Researcher: A tryptophan sits on a strand of this site, among other aromatic side chains. The target is a nuclear transport factor 2 family protein from Sphingomonadaceae, possibly just one domain of it, and the binder is a nanobody.

Target sequence: MSEDHILDRFFNSMQGCRTDIVRECLTEDAIVWHSFDRVAMTPDDVVKSWEAIAARYTETSVTDIRRQTTPTGFVQQHLFVVRAGDGPRKAWPVCVVVQIADGRIARLDEYIDLSGGFEPAEGDLVTPGL

Starting nanobody: DVQLQASGGGSVQAGGSLRLSCVASQNLDDFQALGWYRQVPGSQRERVALITEFFTLYAGSVEGRFTISRDNAKNSIYLQMNNLKPEDSAVYYCRAVGRDEYWGQGTQVTVSS

Modelled complex:
């Protein structure tokens, strides 16, 4: 996906652990929250989490993106895909609800069922046509 | 019904170490997140450490000194606390998130100067 969109810029920064880009995408008082831990994360927490993800996985990506505009931001569905070394890829279906302020992410709530992880087939990694 | 039993607290001088343990009544793989929190009387609970599928996080005040870990065979979560400081004194609670959120009963840590 193109990095023209704030969400693409944000999620693509995970690969290669581009923490400067992470901070640019978030407002100073932004909150990122995940359904699996129910923790309100600050921008500093997000940076630390992406460093931890980069230490665990050699590949990360967001694929099969479907995005809708809301009055205050976006709703996006996608697959979060990871790989450690030469191992198999693993993916999870994800939904994020995002609030935008001043062109940056002010709030991101991620809903993900960790028990729903699977090894994707190549057809699972494509965005369906609309 | 999930139960978490915390232990390992005690009194130690500054610079010392303690290891906290938390035993769950079921397999740790049933949970999506595991963590340790602490509370000083009159304050809100503070997140100390968190393990998830994707990452491990520490509070800035404990990073480099504390380590969270798990042992699935023993259904146990640990917090290794090194180079303890008086400001680390608190009741420490383990936490697990699954269908619901579950808390241990707490274990007191007291660090004297």
């Amino acid at each position: 996906m193109s990095e023209d969109h704030i969400l693409d810029r944000f999620f693509n920064s995970m690969q290669g652990c581009r923490t400067d880009i992470v901070r640019e995408c978030l407002t100073e008082d932004a909150i990122v929250w995940h359904s699996f831990d129910r923790v309100a994360m600050t921008p500093d927490d997000v940076v630390k989490s992406w460093e931890a993800i980069a230490a665990r996985y050699t590949e990360t990506s967001v694929t099969d993106i479907r995005r809708q505009t809301t009055p205050t931001g976006f709703v996006q569905q996608h697959l979060f895909v990871v790989r450690a070394g030469d191992g198999p890829r693993k993916a999870w279906p994800v939904c994020v609800v995002v609030q935008i302020a001043d062109g940056r992410i002010a709030r991101l709530d991620e809903y993900i069922d960790l028990s729903g992880g699977f090894e994707p087939a190549e057809g699972d990694l494509v965005t369906p046509g609309l | 019904d999930v139960q978490l039993q915390a232990s390992g607290g005690g009194s130690v001088q500054a610079g010392g170490s303690l290891r906290l343990s938390c035993v769950a009544s079921q397999n740790l793989d049933d949970f999506q997140a595991l963590g340790w929190y602490r509370q000083v009387p009159g304050s809100q609970r503070e997140r100390v450490a968190l393990i998830t599928e994707f990452f491990t996080l520490y509070a800035g005040s404990v990073e480099g000194r504390f380590t969270i870990s798990r042992d699935n065979a023993k259904n146990s979560i640990y917090l290794q606390m090194n180079n303890l400081k008086p400001e680390d004194s608190a009741v420490y609670y383990c936490r697990a998130v699954g269908r619901d959120e579950y808390w241990g009963q707490g274990t007191q840590v007291t660090v004297s100067s």

How do they meet?

Modeller: Every structure and outcome here is a computed prediction, with no assay behind it. Numbering runs sequentially along each chain, without an antibody scheme. That tryptophan is the target's Trp92, and the nanobody's CDR2 lies against it and the nearby helix. CDR1 and CDR3 meet the target around Phe36, Asp37 and Arg38.

Researcher: Round 1 is V97I in CDR3, where the valine rests against the target's Arg38. What happens?

Modeller: The predicted effect is strongly negative. Isoleucine lies against the target's Phe36 and Asp37 instead, while binder Ala33 and Thr52 lose touch with Asp37. The extra bulk may unsettle the fit around this loop.

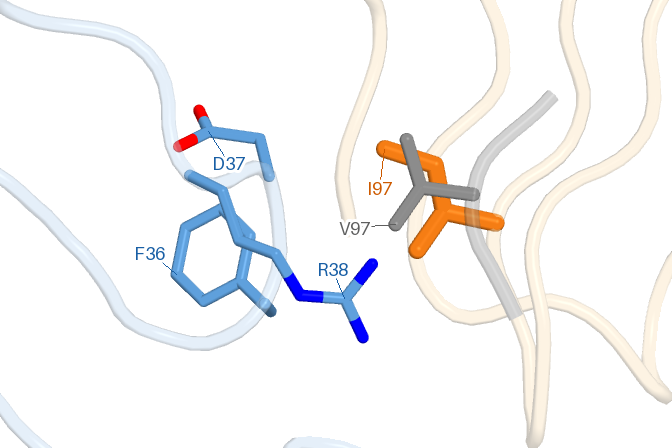
V97I beside target Phe36, Asp37 and Arg38, with the old side chain gray, the new one orange and target residues blue. In every panel, a dashed line is a polar contact in that particular model; the text follows the consensus of the predictions, so the two can differ.

Researcher: Round 2 tries L50V, shortening a CDR2 leucine that contacts the target's Asp37.

Modeller: Here the predicted effect is neutral, and the parent sequence stays. Valine only grazes the target's Asp37 and Val39, suggesting that the leucine's contact contributes little.

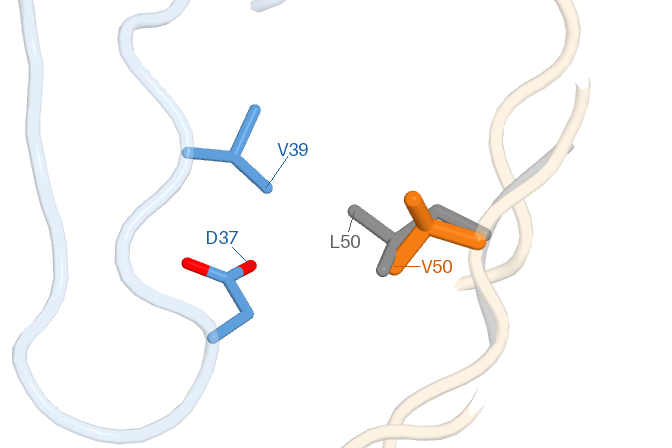
L50V with target Asp37 and Val39.

Researcher: Round 3 combines F55L/L57R in CDR2. Phe55 touches the target's His34, Phe36, Met41, Ser49 and Ile53, and Leu57 its Met41, Lys48 and Ser49.

Modeller: A large negative effect is predicted, and neither new residue can be placed reliably. Losing the ring could hurt, as could a positive charge near the target's Lys48, but the pair can't be separated.

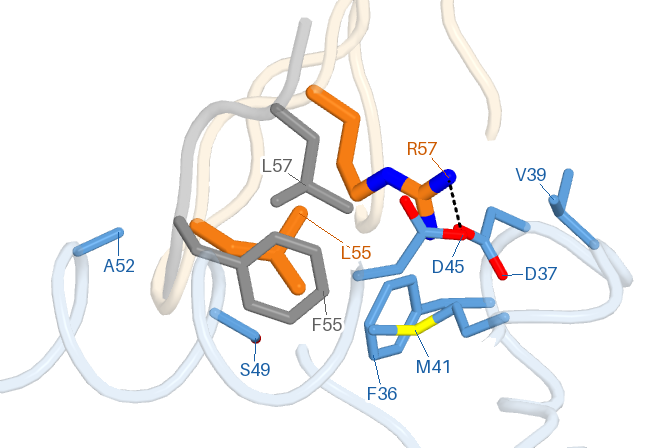
F55L/L57R with target residues including Phe36, Met41, Asp45 and Ser49.

Researcher: What about T52N in round 4? This CDR2 threonine meets the target's Phe36 and Asp37 and has a backbone hydrogen bond with its Arg56.

Modeller: The predicted effect is positive, so Asn52 enters the parent sequence. It stays against Phe36 and hydrogen-bonds to Asp37, though the Arg56 bond goes. An amide probably suits that acidic neighbour.

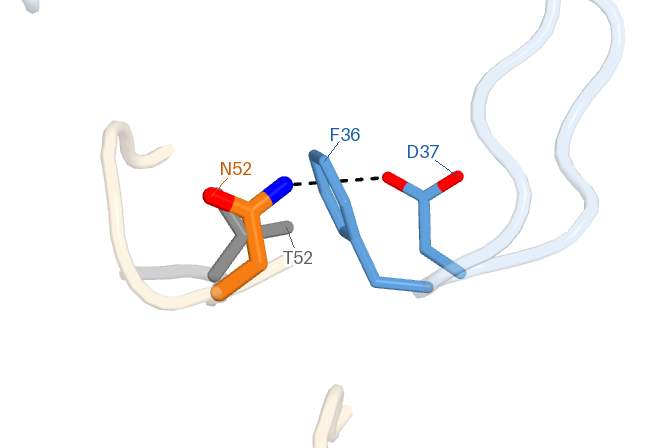
T52N with target Phe36 and Asp37.

Researcher: Round 5 is N52Q/L57E. Asn52 has those two contacts, and Leu57 now lies along the target's Met41, Asp45 and Lys48.

Modeller: The pair's predicted effect is strongly negative, with no dependable position for either residue. Glutamine may be too long, or glutamate may be repelled by the target's Asp45. Neither can be singled out.

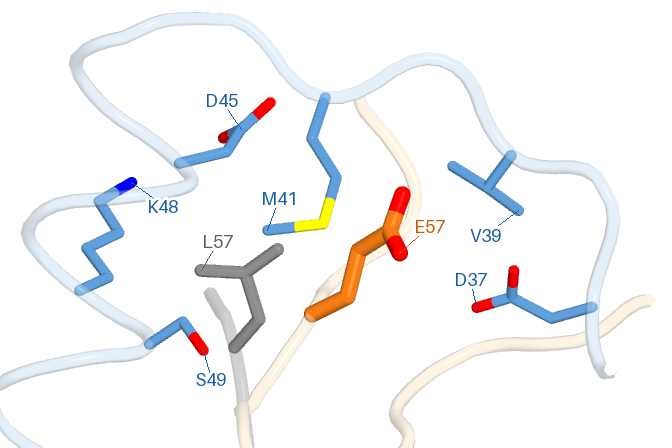
L57E with target residues including Met41, Asp45 and Lys48.

Researcher: Round 6 brings F54V/T56D, both in CDR2. Phe54 contacts the target's Phe36, Phe80, Trp92, Ile112 and Leu114, while Thr56 just brushes its Ala52.

Modeller: Together they have a positive predicted effect, and both are carried forward. Val54 nestles against the target's Ile53, Phe80 and Trp92, and Asp56 forms a salt bridge with the target's Arg56. Binder Gln32 gains a hydrogen bond to Asp113, and Asn52 trades its Asp37 bond for a backbone bond with Arg56. Charge pairing and repacking could each contribute.

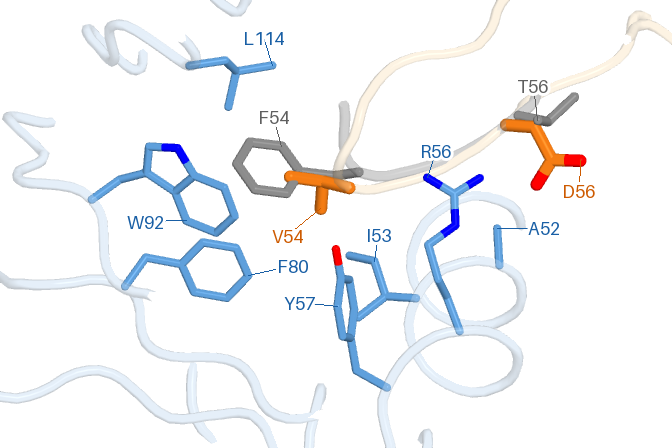
F54V/T56D with target residues including Ile53, Arg56, Phe80 and Trp92.

Researcher: Round 7, V54A, trims the valine that sits against the target's Ile53, Phe80 and Trp92.

Modeller: That has a large negative predicted effect. Alanine gains a backbone hydrogen bond with the target's Tyr57, but of those three contacts it keeps only Trp92. Binder Gln32 also loses hydrogen bonds. A methyl group seems too small for this hydrophobic pocket.

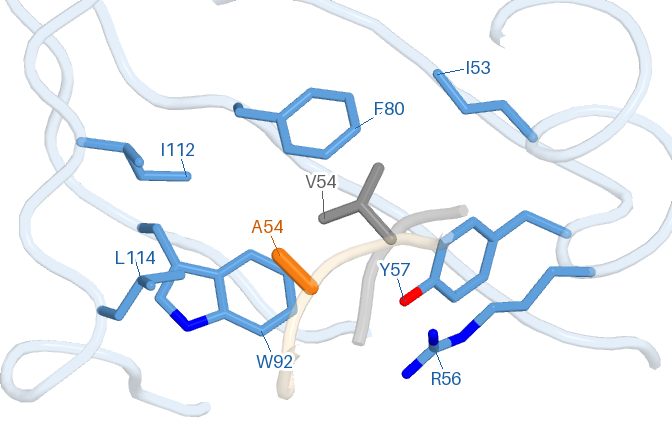
V54A with target residues including Ile53, Tyr57, Phe80 and Trp92.

Researcher: In round 8, D56Q replaces the aspartate paired with the target's Arg56.

Modeller: The effect is predicted to be strongly negative. Glutamine makes no salt bridge and hardly reaches the target's Ala52, much like the original threonine. This suggests that the negative charge matters in this parent sequence.

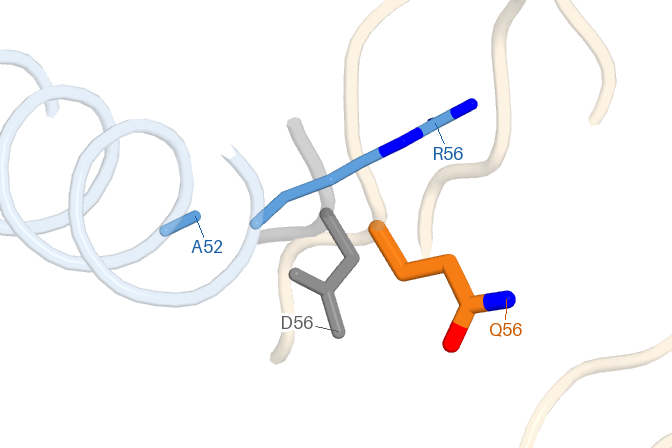
D56Q with target Ala52 and Arg56.

Researcher: Round 9 is A33S in CDR1, where alanine by now only skims the target's Phe36 and Asp37.

Modeller: Its predicted effect is positive, and Ser33 joins the parent sequence. Serine touches the same two residues just as lightly, so the contacts don't explain the gain.

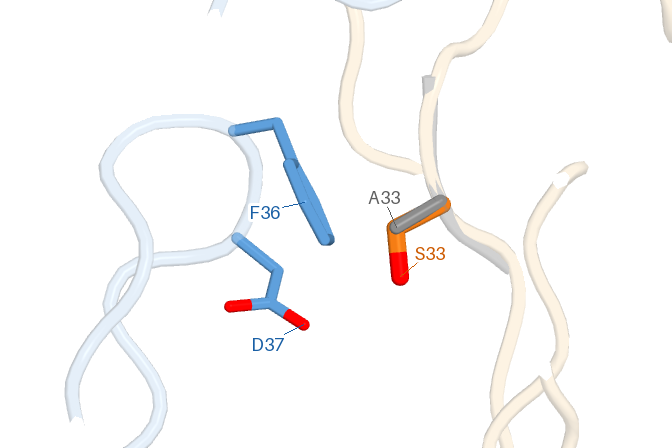
A33S with target Phe36 and Asp37.

Researcher: And L57S in round 10, at the leucine spanning the target's Met41, Asp45 and Lys48?

Modeller: The predicted effect is negative. Serine holds no lasting contact, and the binder's framework Glu63 loses its salt bridge with Lys48. A short polar side chain probably can't cover the methionine and the lysine's carbon chain.

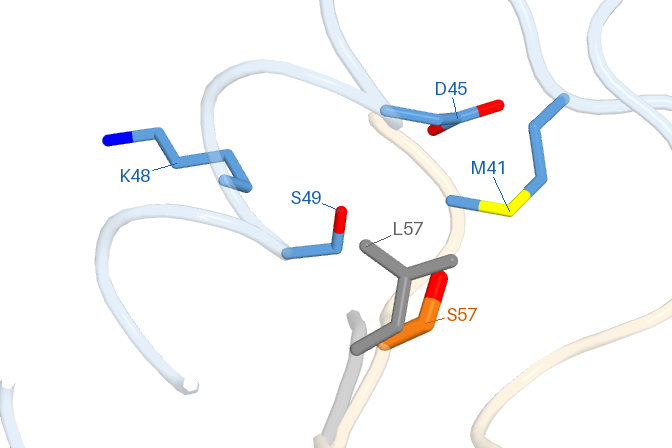
L57S with target Met41, Asp45, Lys48 and Ser49.

Researcher: Round 11 tries R95Y in CDR3. The arginine hydrogen-bonds to the backbone of the target's Asp37 and sits near a like charge, its Arg38.

Modeller: Negative is the predicted effect of this swap. Tyrosine makes only glancing contact with Asp37. The lost hydrogen bond apparently counts for more than any relief from repulsion.

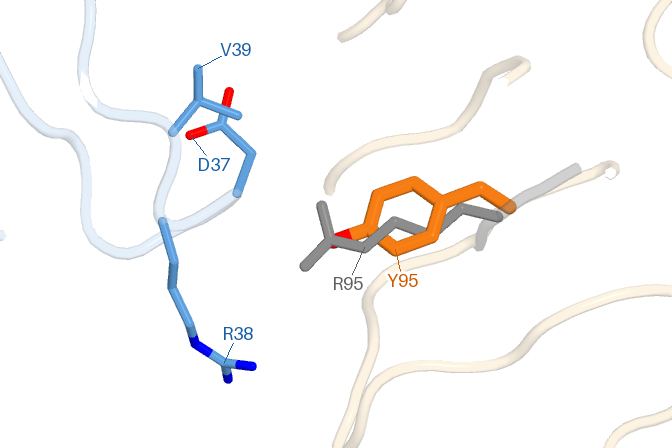
R95Y with target Asp37, Arg38 and Val39.

Researcher: Round 12 pairs E53Y/E101Q. Glu53 in CDR2 has backbone hydrogen bonds with the target's Arg56 and Tyr57, lies against its Lys90 and Trp92, and forms a salt bridge with that lysine. Glu101 in CDR3 grazes the target's Arg38.

Modeller: Their joint predicted effect is negative. Tyr53 keeps the backbone bonds and packing but lacks the salt bridge, and Gln101 has no stable contact. Each edit removes an acid near a basic target residue, so either could be responsible.

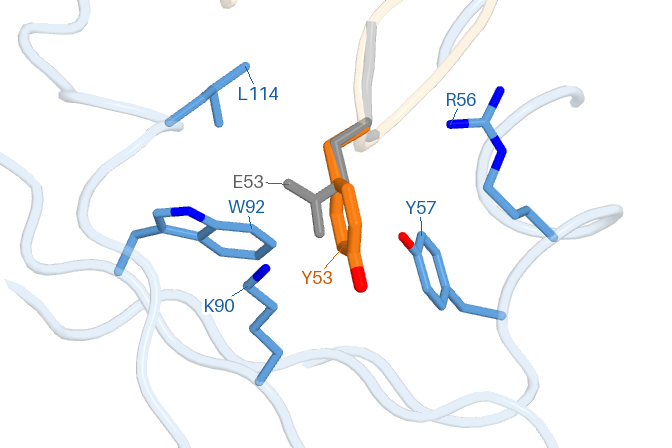
E53Y with target residues including Arg56, Tyr57, Lys90 and Trp92.

Researcher: Round 13 is F55Q. The ring currently rests on the target's His34, Met41, Ser49 and Ile53.

Modeller: The predicted effect is large and negative. Glutamine touches and hydrogen-bonds to Ser49 but gives up the other three. One polar bond seems a poor substitute for broad ring packing, which also fits the F55L/L57R result.

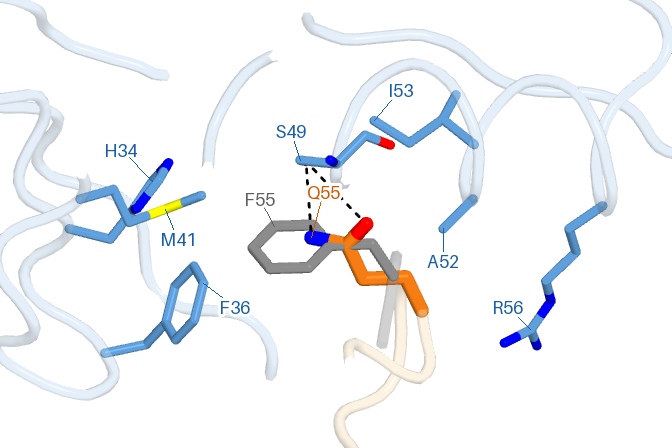
F55Q with target residues including His34, Met41, Ser49 and Ile53.

Researcher: In round 14, V97E replaces a valine now in light contact with the target's Phe36, Asp37 and Arg38.

Modeller: This edit has a negative predicted effect. Glutamate forms a salt bridge with Arg38 but also presses against Asp37, another acid. Since isoleucine reached Asp37 and lost ground too, this spot may have little room for larger side chains.

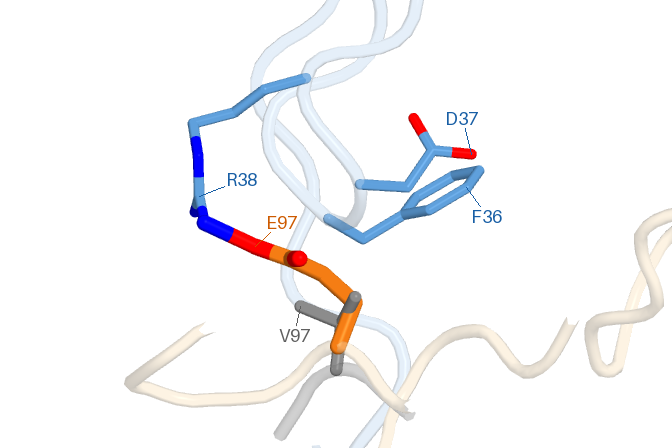
V97E with target Phe36, Asp37 and Arg38.

Researcher: Round 15 tries L57K, again at the leucine on the target's Met41, Asp45 and Lys48.

Modeller: A strongly negative effect is predicted. Lysine keeps only Met41 and forms no salt bridge with Asp45. With the serine result, and the paired edits bearing arginine or glutamate, this suggests the position prefers an uncharged hydrophobic side chain.

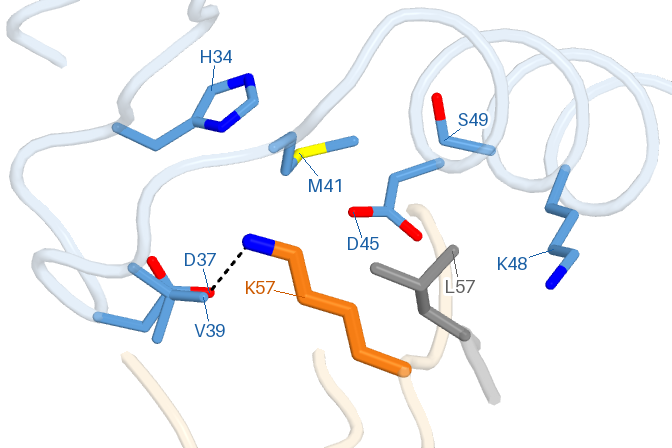
L57K with target residues including Met41, Asp45 and Lys48.

Researcher: Which design comes out best overall?

Modeller: The parent sequence from round 9, carrying A33S/T52N/F54V/T56D. It is predicted to bind far better than the start, and its interface is modelled with confidence.

Final nanobody: DVQLQASGGGSVQAGGSLRLSCVASQNLDDFQSLGWYRQVPGSQRERVALINEVFDLYAGSVEGRFTISRDNAKNSIYLQMNNLKPEDSAVYYCRAVGRDEYWGQGTQVTVSS

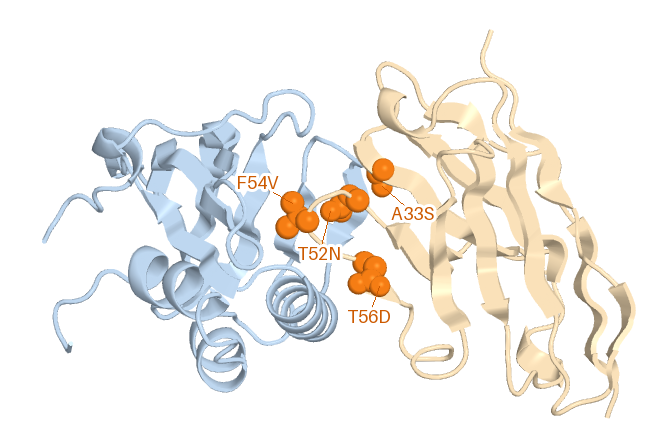
The whole final complex, with the target pale blue, the binder pale orange and side chains that differ from the start as orange spheres.

Researcher: So what does this target want from a binder?

Modeller: The predictions favor a hydrophobic CDR2 core with polar partners around it. On the binder, that means Val54 against the target's Ile53, Phe80 and Trp92, an aromatic ring at 55 over His34 and Met41, and leucine at 57 along Met41 and Lys48. They also favor Asn52 beside the target's Phe36, an acid at 56 facing its Arg56, Arg95 bonded to its Asp37 backbone, and serine at 33 for reasons unclear. Glu53 near the target's Lys90 may help, though it is never changed alone. Binder Gln32, Arg47 and Glu63 add polar contacts but are untested.

The predictions disfavor shrinking binder position 54 to alanine, removing the charge at 56, putting polar or charged side chains at 55 or 57, and enlarging 97, even when the change brings a new hydrogen bond or salt bridge.